# Mutating a helical minibinder against a bacterial response regulator

The target was a response regulator, or possibly one domain of it, from an unclassified bacterium. Its binding site spanned helices, strands and loops, mixing nonpolar side chains with charged groups and exposed backbone.

Target sequence: MDGMKVLIVEDEGALASLLVQALHNEGCEVALARDGIDCMNKVTGFGPDVIVMDIMMPKLDGIDTTRLIRRNHGYDSTVIVALSARTDSATKQEMLAAGADLFFDKPFVMSRLVEEIREAVATRAGFPWLRGKDR

Starting minibinder, 82 residues: HNMTIKEKEKELKKIKKELEKLIKKIEKVLEKHESTRLRFILNRAKYLRVRIVEGGVKEDVELYKKKYKELKEAGEELMKKQ

Co-folded model of the target and the binder:
Amino acid sequence: MDGMKVLIVEDEGALASLLVQALHNEGCEVALARDGIDCMNKVTGFGPDVIVMDIMMPKLDGIDTTRLIRRNHGYDSTVIVALSARTDSATKQEMLAAGADLFFDKPFVMSRLVEEIREAVATRAGFPWLRGKDR
Amino acid sequence: HNMTIKEKEKELKKIKKELEKLIKKIEKVLEKHESTRLRFILNRAKYLRVRIVEGGVKEDVELYKKKYKELKEAGEELMKKQ
């Protein structure tokens, strides 16, 4: 995943550090956002290929952030990976409807997350309309 | 505009029906063998279905026809390799 840009949206410092380290080890350029507002402020300037979105919040800010990102077709190419401590099917359906591509329940295995990101990005490369040309 | 509202409704209904078929096929394969690549296509197909239902004739029909065609081709290719 050399040179791939990953934006991590996570407010919990220990998990954020683990995600940053794992993705740096894969050769990614990594940025960190502390919440959905910070994410929206960074998404245009950073231009992520992948967003890792933690949705574990009292209010569903990760879901709303995902909706806002996906309403702009210029971001159709971005892979969105949801991390959730909430395992109920209604939460997963809400994230899917918002535009998330992959879902991981917490706790998760880091190597599995990294591999699934790799697979999603490889799949994306086969779609001309998902290659991201706006910016 | 090169399509009437009636023409858009007909095309969106057709795309929605084809998405339902693709989703069902992919879900059946995933029941037997998990695949991140098929899961990605499944979730994009489900999202496209949501956009058609919520947006209706306000959506760009030609863009959605193109998205569906590419999802179908990729999904069927991956299911063959299953």

The binder's second helix lay across the site, with T36 and R37 near target E119, F40 and R44 near target D101, and Y47 against target A97 to G99. Its third helix met target D76, F127 and W129. All structures and outcomes here were computed, and none was measured. Each trial mutated the parent, meaning the best design up to that point.

## Trial 1: R39K and F40Y

Set against the starting design, the R39K/F40Y variant was predicted to bind better. Both positions lie in the second helix. Binder R39 had only grazed target L102, whereas lysine formed a salt bridge with target E116. Tyrosine at 40 kept the phenylalanine's packing against target D101, A120 and T123, and exchanged V79 for R124. Binder E34 also gained a salt bridge with target R112, though it came near the like-charged E116.

The new charge pairs may have helped, and a ring with a hydroxyl plausibly suits a partly polar surface, but the two contributions could not be separated. Both mutations were carried forward.

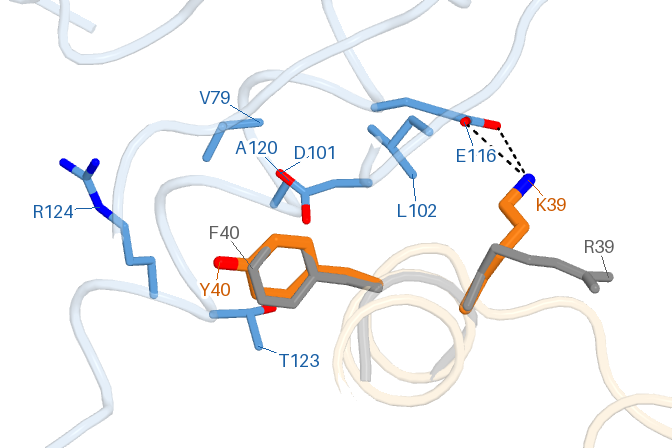
F40Y and R39K near target D101, E116, A120, T123 and R124, with old side chains in gray, new ones in orange and target residues in blue. Dashes in these pictures mark polar contacts in a single prediction; the text counts only contacts that most of the models share.

## Trial 2: R37N and R51W

R37N with R51W was flagged as probably far looser than the parent. In the second helix, binder R37 had formed a salt bridge with target E119; the shorter, neutral asparagine touched T123 instead. Tryptophan at 51 left target R71, removing a like-charge encounter, and settled against H73. New contacts from binder T36 and E77 apparently could not compensate. The lost salt bridge was one likely cost, and the parent stayed.

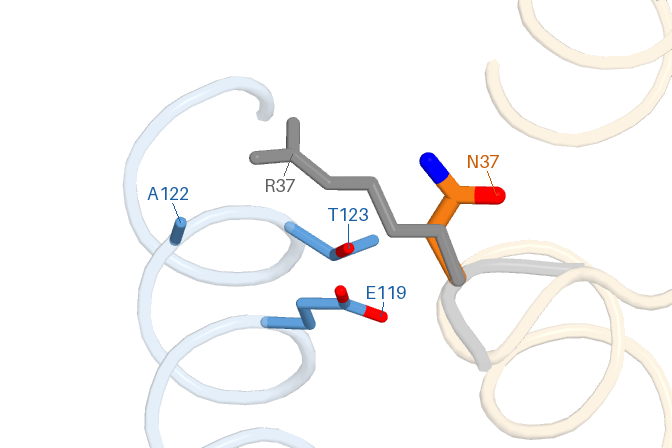
R37N beside target E119, A122 and T123.

## Trial 3: K67Y and L71Y

With K67Y and L71Y, both in the third helix, predicted binding improved. Binder K67 had formed a salt bridge with target D76. Tyrosine hydrogen-bonded to that aspartate and packed against both it and target W129, so one side chain offered a polar tip and a broad ring. Binder Y71, like the leucine before it, only brushed target F127.

Elsewhere, binder R51 gained a hydrogen bond to the backbone of target R70, and binder L63 met target H73. The contacts pointed toward position 67 without isolating it. Both tyrosines entered the parent.

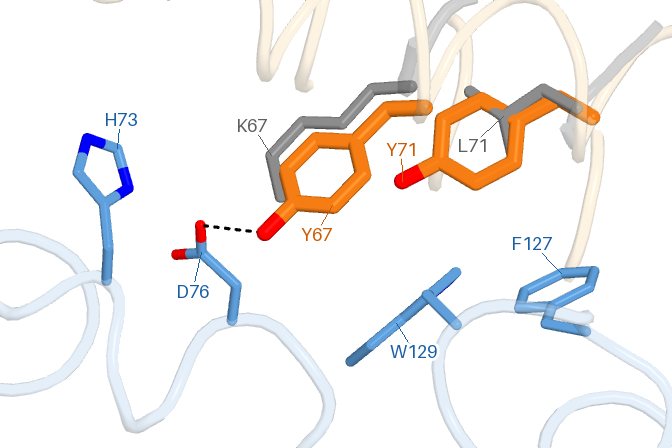
K67Y and L71Y near target H73, D76, F127 and W129.

## Trial 4: I41F and R44E

Benchmarked against the parent, the I41F/R44E variant ranked far lower for predicted binding. It could not be placed reliably on the target. In the parent's second helix, I41 rested on target T123, while R44 formed a salt bridge with target D101 and hydrogen bonds to the backbone of D76, S77 and T78. Glutamate cannot donate those bonds and would probably repel D101. The bulkier phenylalanine may also have fitted poorly. Neither mutation was kept.

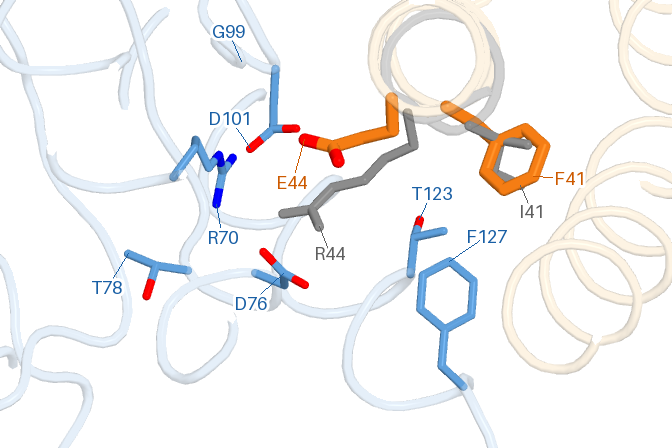
R44E and I41F laid onto the parent's pose, near target D76, T78, D101, T123 and F127.

## Trial 5: Y47F and K66Q

Compared with the parent, the Y47F/K66Q variant had superior predicted binding. Binder F47 packed against target R70, A97, A98 and G99, just as tyrosine had. In the third helix, Q66 kept the lysine's contact with target W129. The unchanged contacts did not explain the gain, although shedding a hydroxyl can make a ring easier to bury. This variant became the parent.

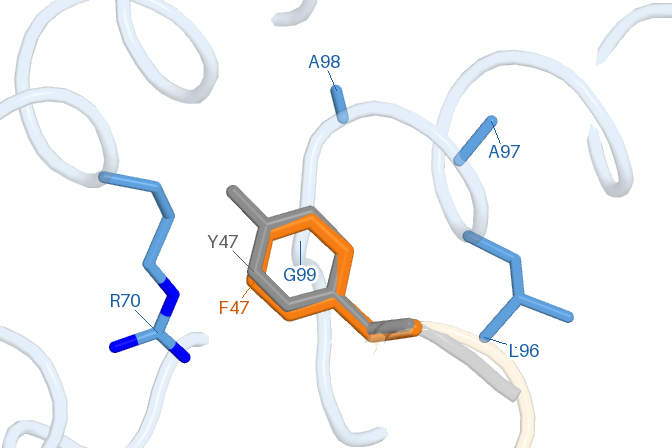
Y47F against target R70 and L96 to G99.

## Trial 6: R37L and Y40L

The R37L/Y40L pair came out as probably looser than the parent. Leucine at binder position 37 gave up the salt bridge with target E119 and touched T123, as asparagine had. Binder Y40 had spanned target D101, A120, T123, R124 and F127, but leucine reached only A120 and W129. Neighboring contacts shifted too, with binder I41 moving from target T123 to W129. Added greasiness seemed a poor substitute for a charge pair and a broad ring, and both mutations were dropped.

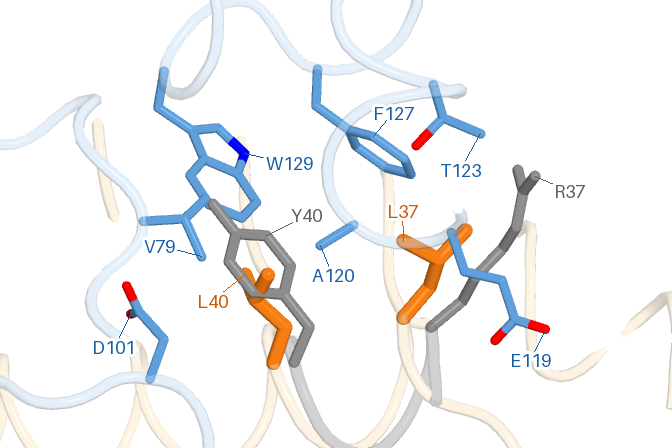
Y40L and R37L near target D101, E119, A120, T123, F127 and W129.

## Trial 7: N43R and F47M

With N43R and F47M, predicted binding weakened sharply, and no dependable binding mode emerged. In the second helix, N43 had packed against target L96 and D101 and hydrogen-bonded to the D101 backbone. Arginine may be too long for such a close contact, while flexible methionine lacks the flat face that binder F47 laid on target A97 to G99. The parent was retained.

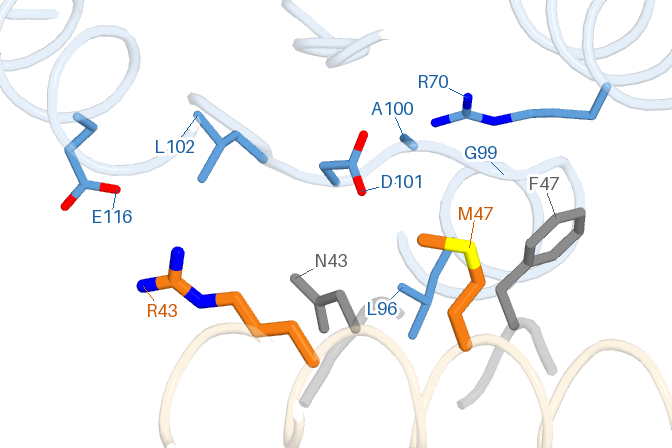
F47M and N43R near target R70, L96, G99, D101 and L102.

## Trial 8: F47L and L63Q

Measured by prediction against the parent, F47L/L63Q ranked far lower for binding. Leucine at binder position 47 kept only target G99 among the ring's partners, and nearby binder V50 lost target A97. In the third helix, replacing L63 with polar glutamine traded packing on target H73 for a faint touch of W129. Together with the methionine variant, this suggested that position 47 needs an aromatic ring, though both tests included a second mutation. The variant was discarded.

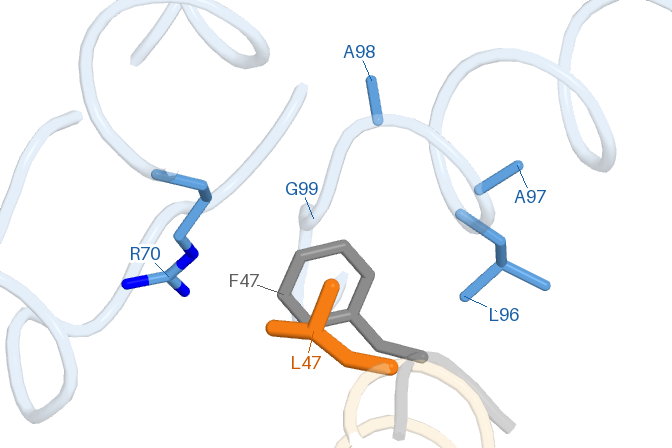
F47L beside target R70 and L96 to G99.

## Trial 9: R44H and Q66D

Set against the parent, R44H/Q66D was predicted to bind far worse. Histidine at binder position 44 still hydrogen-bonded to target D101, but lost the salt bridge and the bonds to the D76 and T78 backbone. Arginine's reach and multiple hydrogen-bond donors probably let it tie these points together, despite the positive target R70 nearby. Aspartate at binder position 66 lost target W129 and found no stable partner. The parent stood.

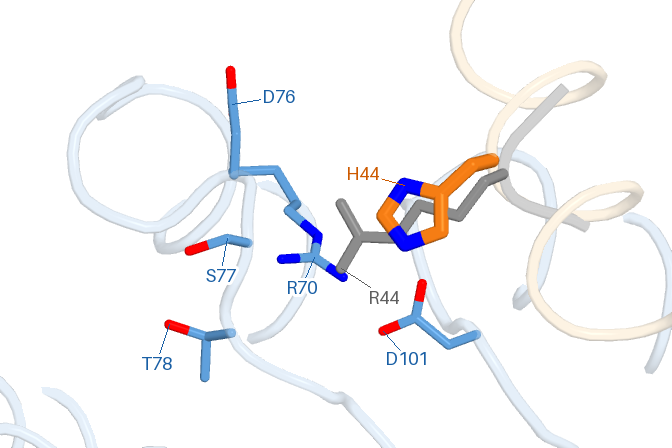
R44H among target R70, D76, S77, T78 and D101.

## Trial 10: I41V and Y71F

I41V with Y71F was judged probably indistinguishable from the parent in binding. Binder I41 had packed on target T123 and F127, which the shorter valine only skimmed. Binder F71 packed on target F127 as the parent's tyrosine now did, so the hydroxyl appeared dispensable. Both changes may have been tolerated, or small effects may have canceled. Neither was adopted.

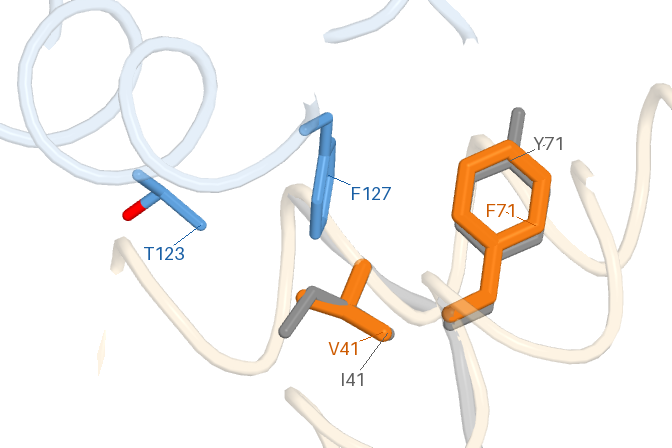
I41V and Y71F beside target T123 and F127.

## Trial 11: K39Q and R51G

With K39Q and R51G, expected binding fell steeply, and the complex had no trustworthy pose. Neutral glutamine could not reproduce binder K39's salt bridge with target E116. Glycine removed the side chain of binder R51, which in this parent bonded to the target's R70 backbone and formed a salt bridge with D76. Glycine also tends to destabilize helices. Both mutations were rejected.

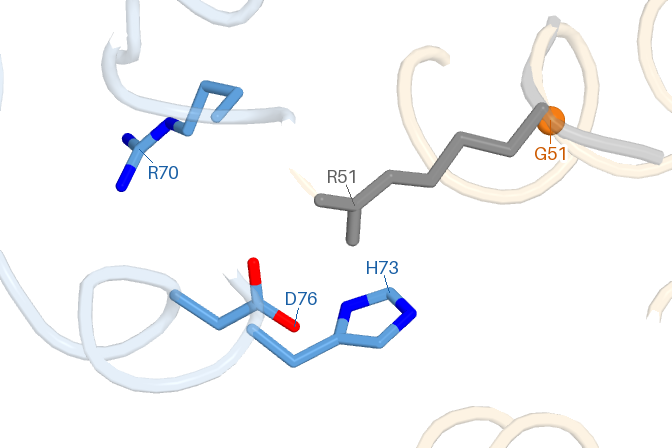
R51G laid onto the parent's pose, near target R70, H73 and D76.

## Trial 12: V50R and E70I

Benchmarked against the parent, V50R/E70I ranked far lower for predicted binding, with its placement uncertain. Binder V50, in the second helix, had sat against target A97, where a long, charged arginine may not fit. Binder E70, in the third, had packed on target F127 and W129. Isoleucine is more hydrophobic, but its branched shape might suit that spot less well. The parent was unchanged.

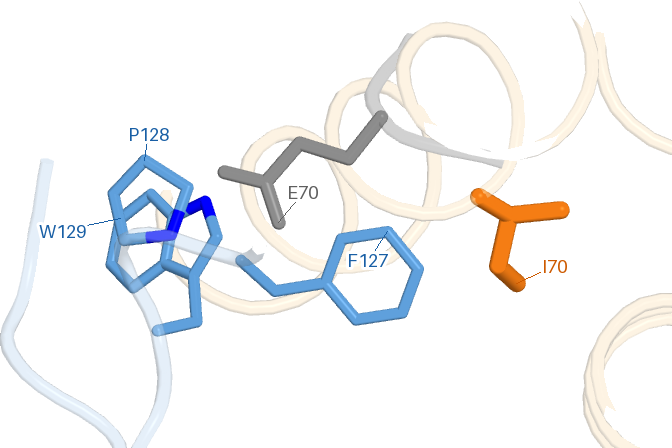
E70I laid onto the parent's pose, near target F127, P128 and W129.

## Trial 13: Y40F and R44Y

Next to the parent, the Y40F/R44Y variant was predicted to be far inferior and could not be docked convincingly. Binder position 40, which packed from target D101 across to F127, reverted to a residue the starting design had accommodated. That made R44Y the stronger suspect, since tyrosine offers no positive charge to target D101 and cannot match arginine's several hydrogen bonds. Neither mutation was retained.

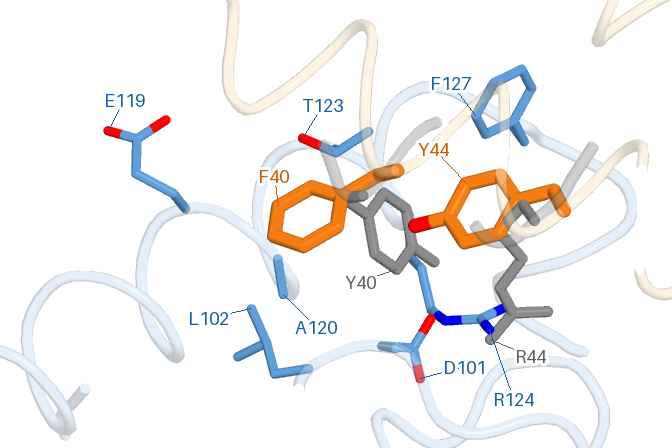
Y40F and R44Y, with target D101, E119, A120, T123, R124 and F127.

## Trial 14: R44Y and E70K

R44Y with E70K was flagged as probably far looser than the parent, again without a reliable pose. This time binder Y40 remained, while the charge was reversed at binder position 70, beside target F127 and W129. Every replacement of binder R44 had now accompanied a large predicted loss, which supported a central role for its bonds without clearing E70K. The parent stayed.

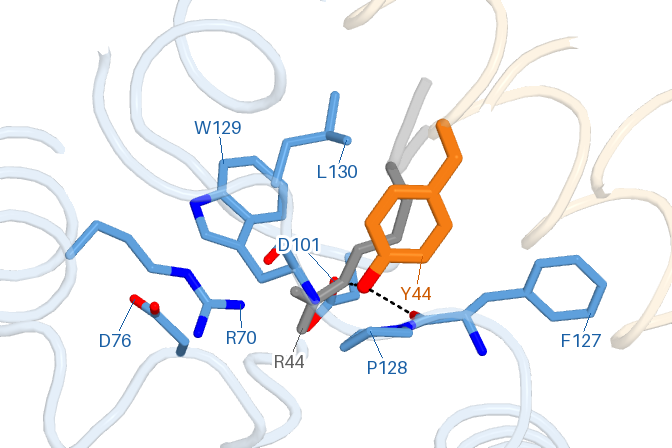
R44Y, with target R70, D76, D101, F127 and W129.

## Trial 15: L63H and Y67N

With L63H and Y67N, modelled binding weakened. Neither new third-helix residue held a lasting contact. Binder L63 had packed on target H73, and binder Y67 had linked target D76 and W129. Asparagine can form hydrogen bonds but probably lacked the reach and surface needed here. Binder Y64 and Q66 also lost their contacts, and a new hydrogen bond from binder E59 to target H73 did not make up the difference. The variant was set aside.

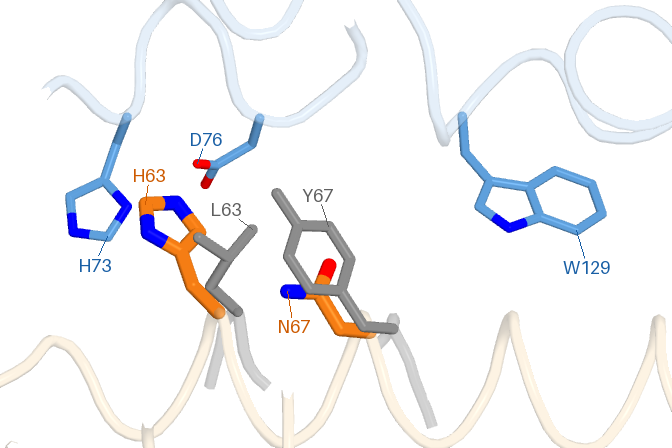
L63H and Y67N near target H73, D76 and W129.

## Trial 16: K39R and R51I

Against the parent, K39R/R51I ranked far lower for predicted binding, and its pose was unresolved. Arginine kept the charge at binder position 39, although in the starting design it had not paired with target E116. Isoleucine at binder position 51 could bond to neither target D76 nor the R70 backbone. It suits a helix better than glycine, so the lost polar contacts may have mattered in both variants. Neither mutation was carried forward.

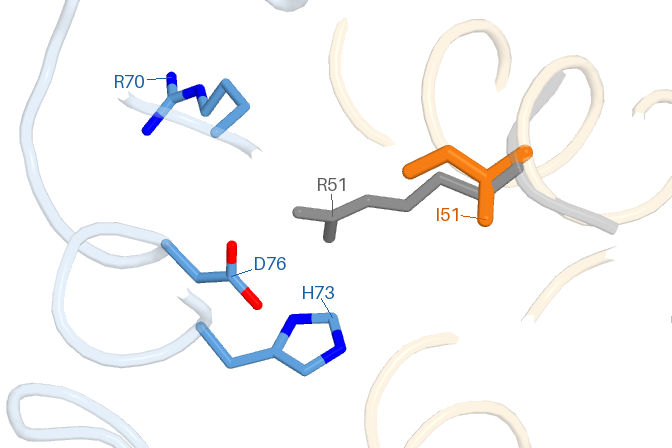
R51I laid onto the parent's pose, near target R70, H73 and D76.

## Trial 17: E59S and Y67I

Set against the parent, E59S/Y67I had far poorer predicted binding. Binder position 59, in a loop, only grazed target H73 with either residue. Isoleucine at binder position 67 lost target D76 and W129 and merely brushed F127. The disruption extended to the second helix, where R37 lost its salt bridge with target E119, F47 left target A97, and R51 lost its backbone hydrogen bond. Hydrophobicity alone seemed unable to replace the tyrosine, and the parent was kept.

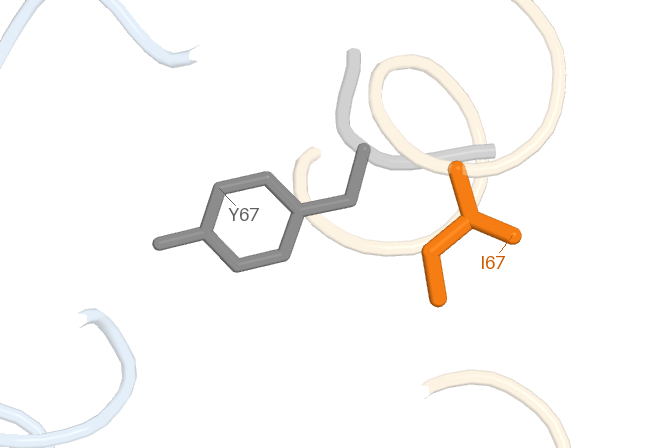
Y67I, with the parent binder laid onto the variant's pose and no target residues drawn.

## The resulting design

The best design came from trial 5 and carried R39K, F40Y, Y47F, K66Q, K67Y and L71Y. It was predicted to bind far better than the starting design, with a confidently modelled interface.

Final sequence: HNMTIKEKEKELKKIKKELEKLIKKIEKVLEKHESTRLKYILNRAKFLRVRIVEGGVKEDVELYKQYYKEYKEAGEELMKKQ

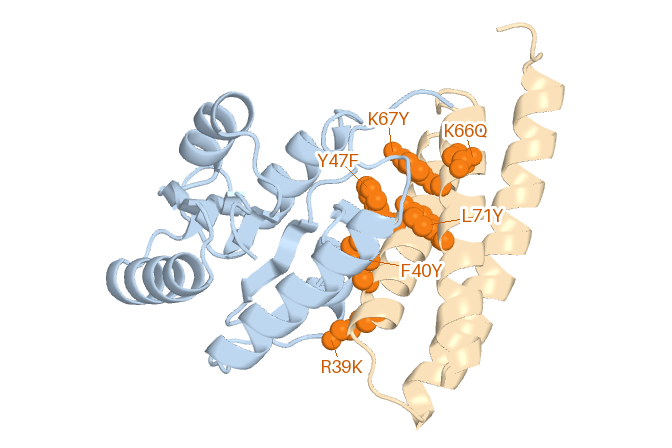
The final complex, with the target in pale blue, the binder in pale orange and side chains that differ from the start as orange spheres.

## What this target wants from a binder

Because mutations came in pairs, preferences at single positions remain inferences. The predictions favored positive side chains facing the target's acids: binder R37 at E119, K39 at E116, R51 at D76 and, most consistently, R44 at D101. The last two also bonded to target backbone.

They favored aromatic rings at three binder positions: Y40 across target A120, T123 and R124, F47 over target A97 to G99, and Y67 between target D76 and W129. Compact N43 and V50, nonpolar L63, and Q66 and E70 beside target W129 supported these contacts, while positions 41 and 71 appeared to tolerate conservative changes.

The predictions argued against replacing those arginines, exchanging the three rings for nonaromatic side chains, or putting long, charged residues at binder positions 43 and 50.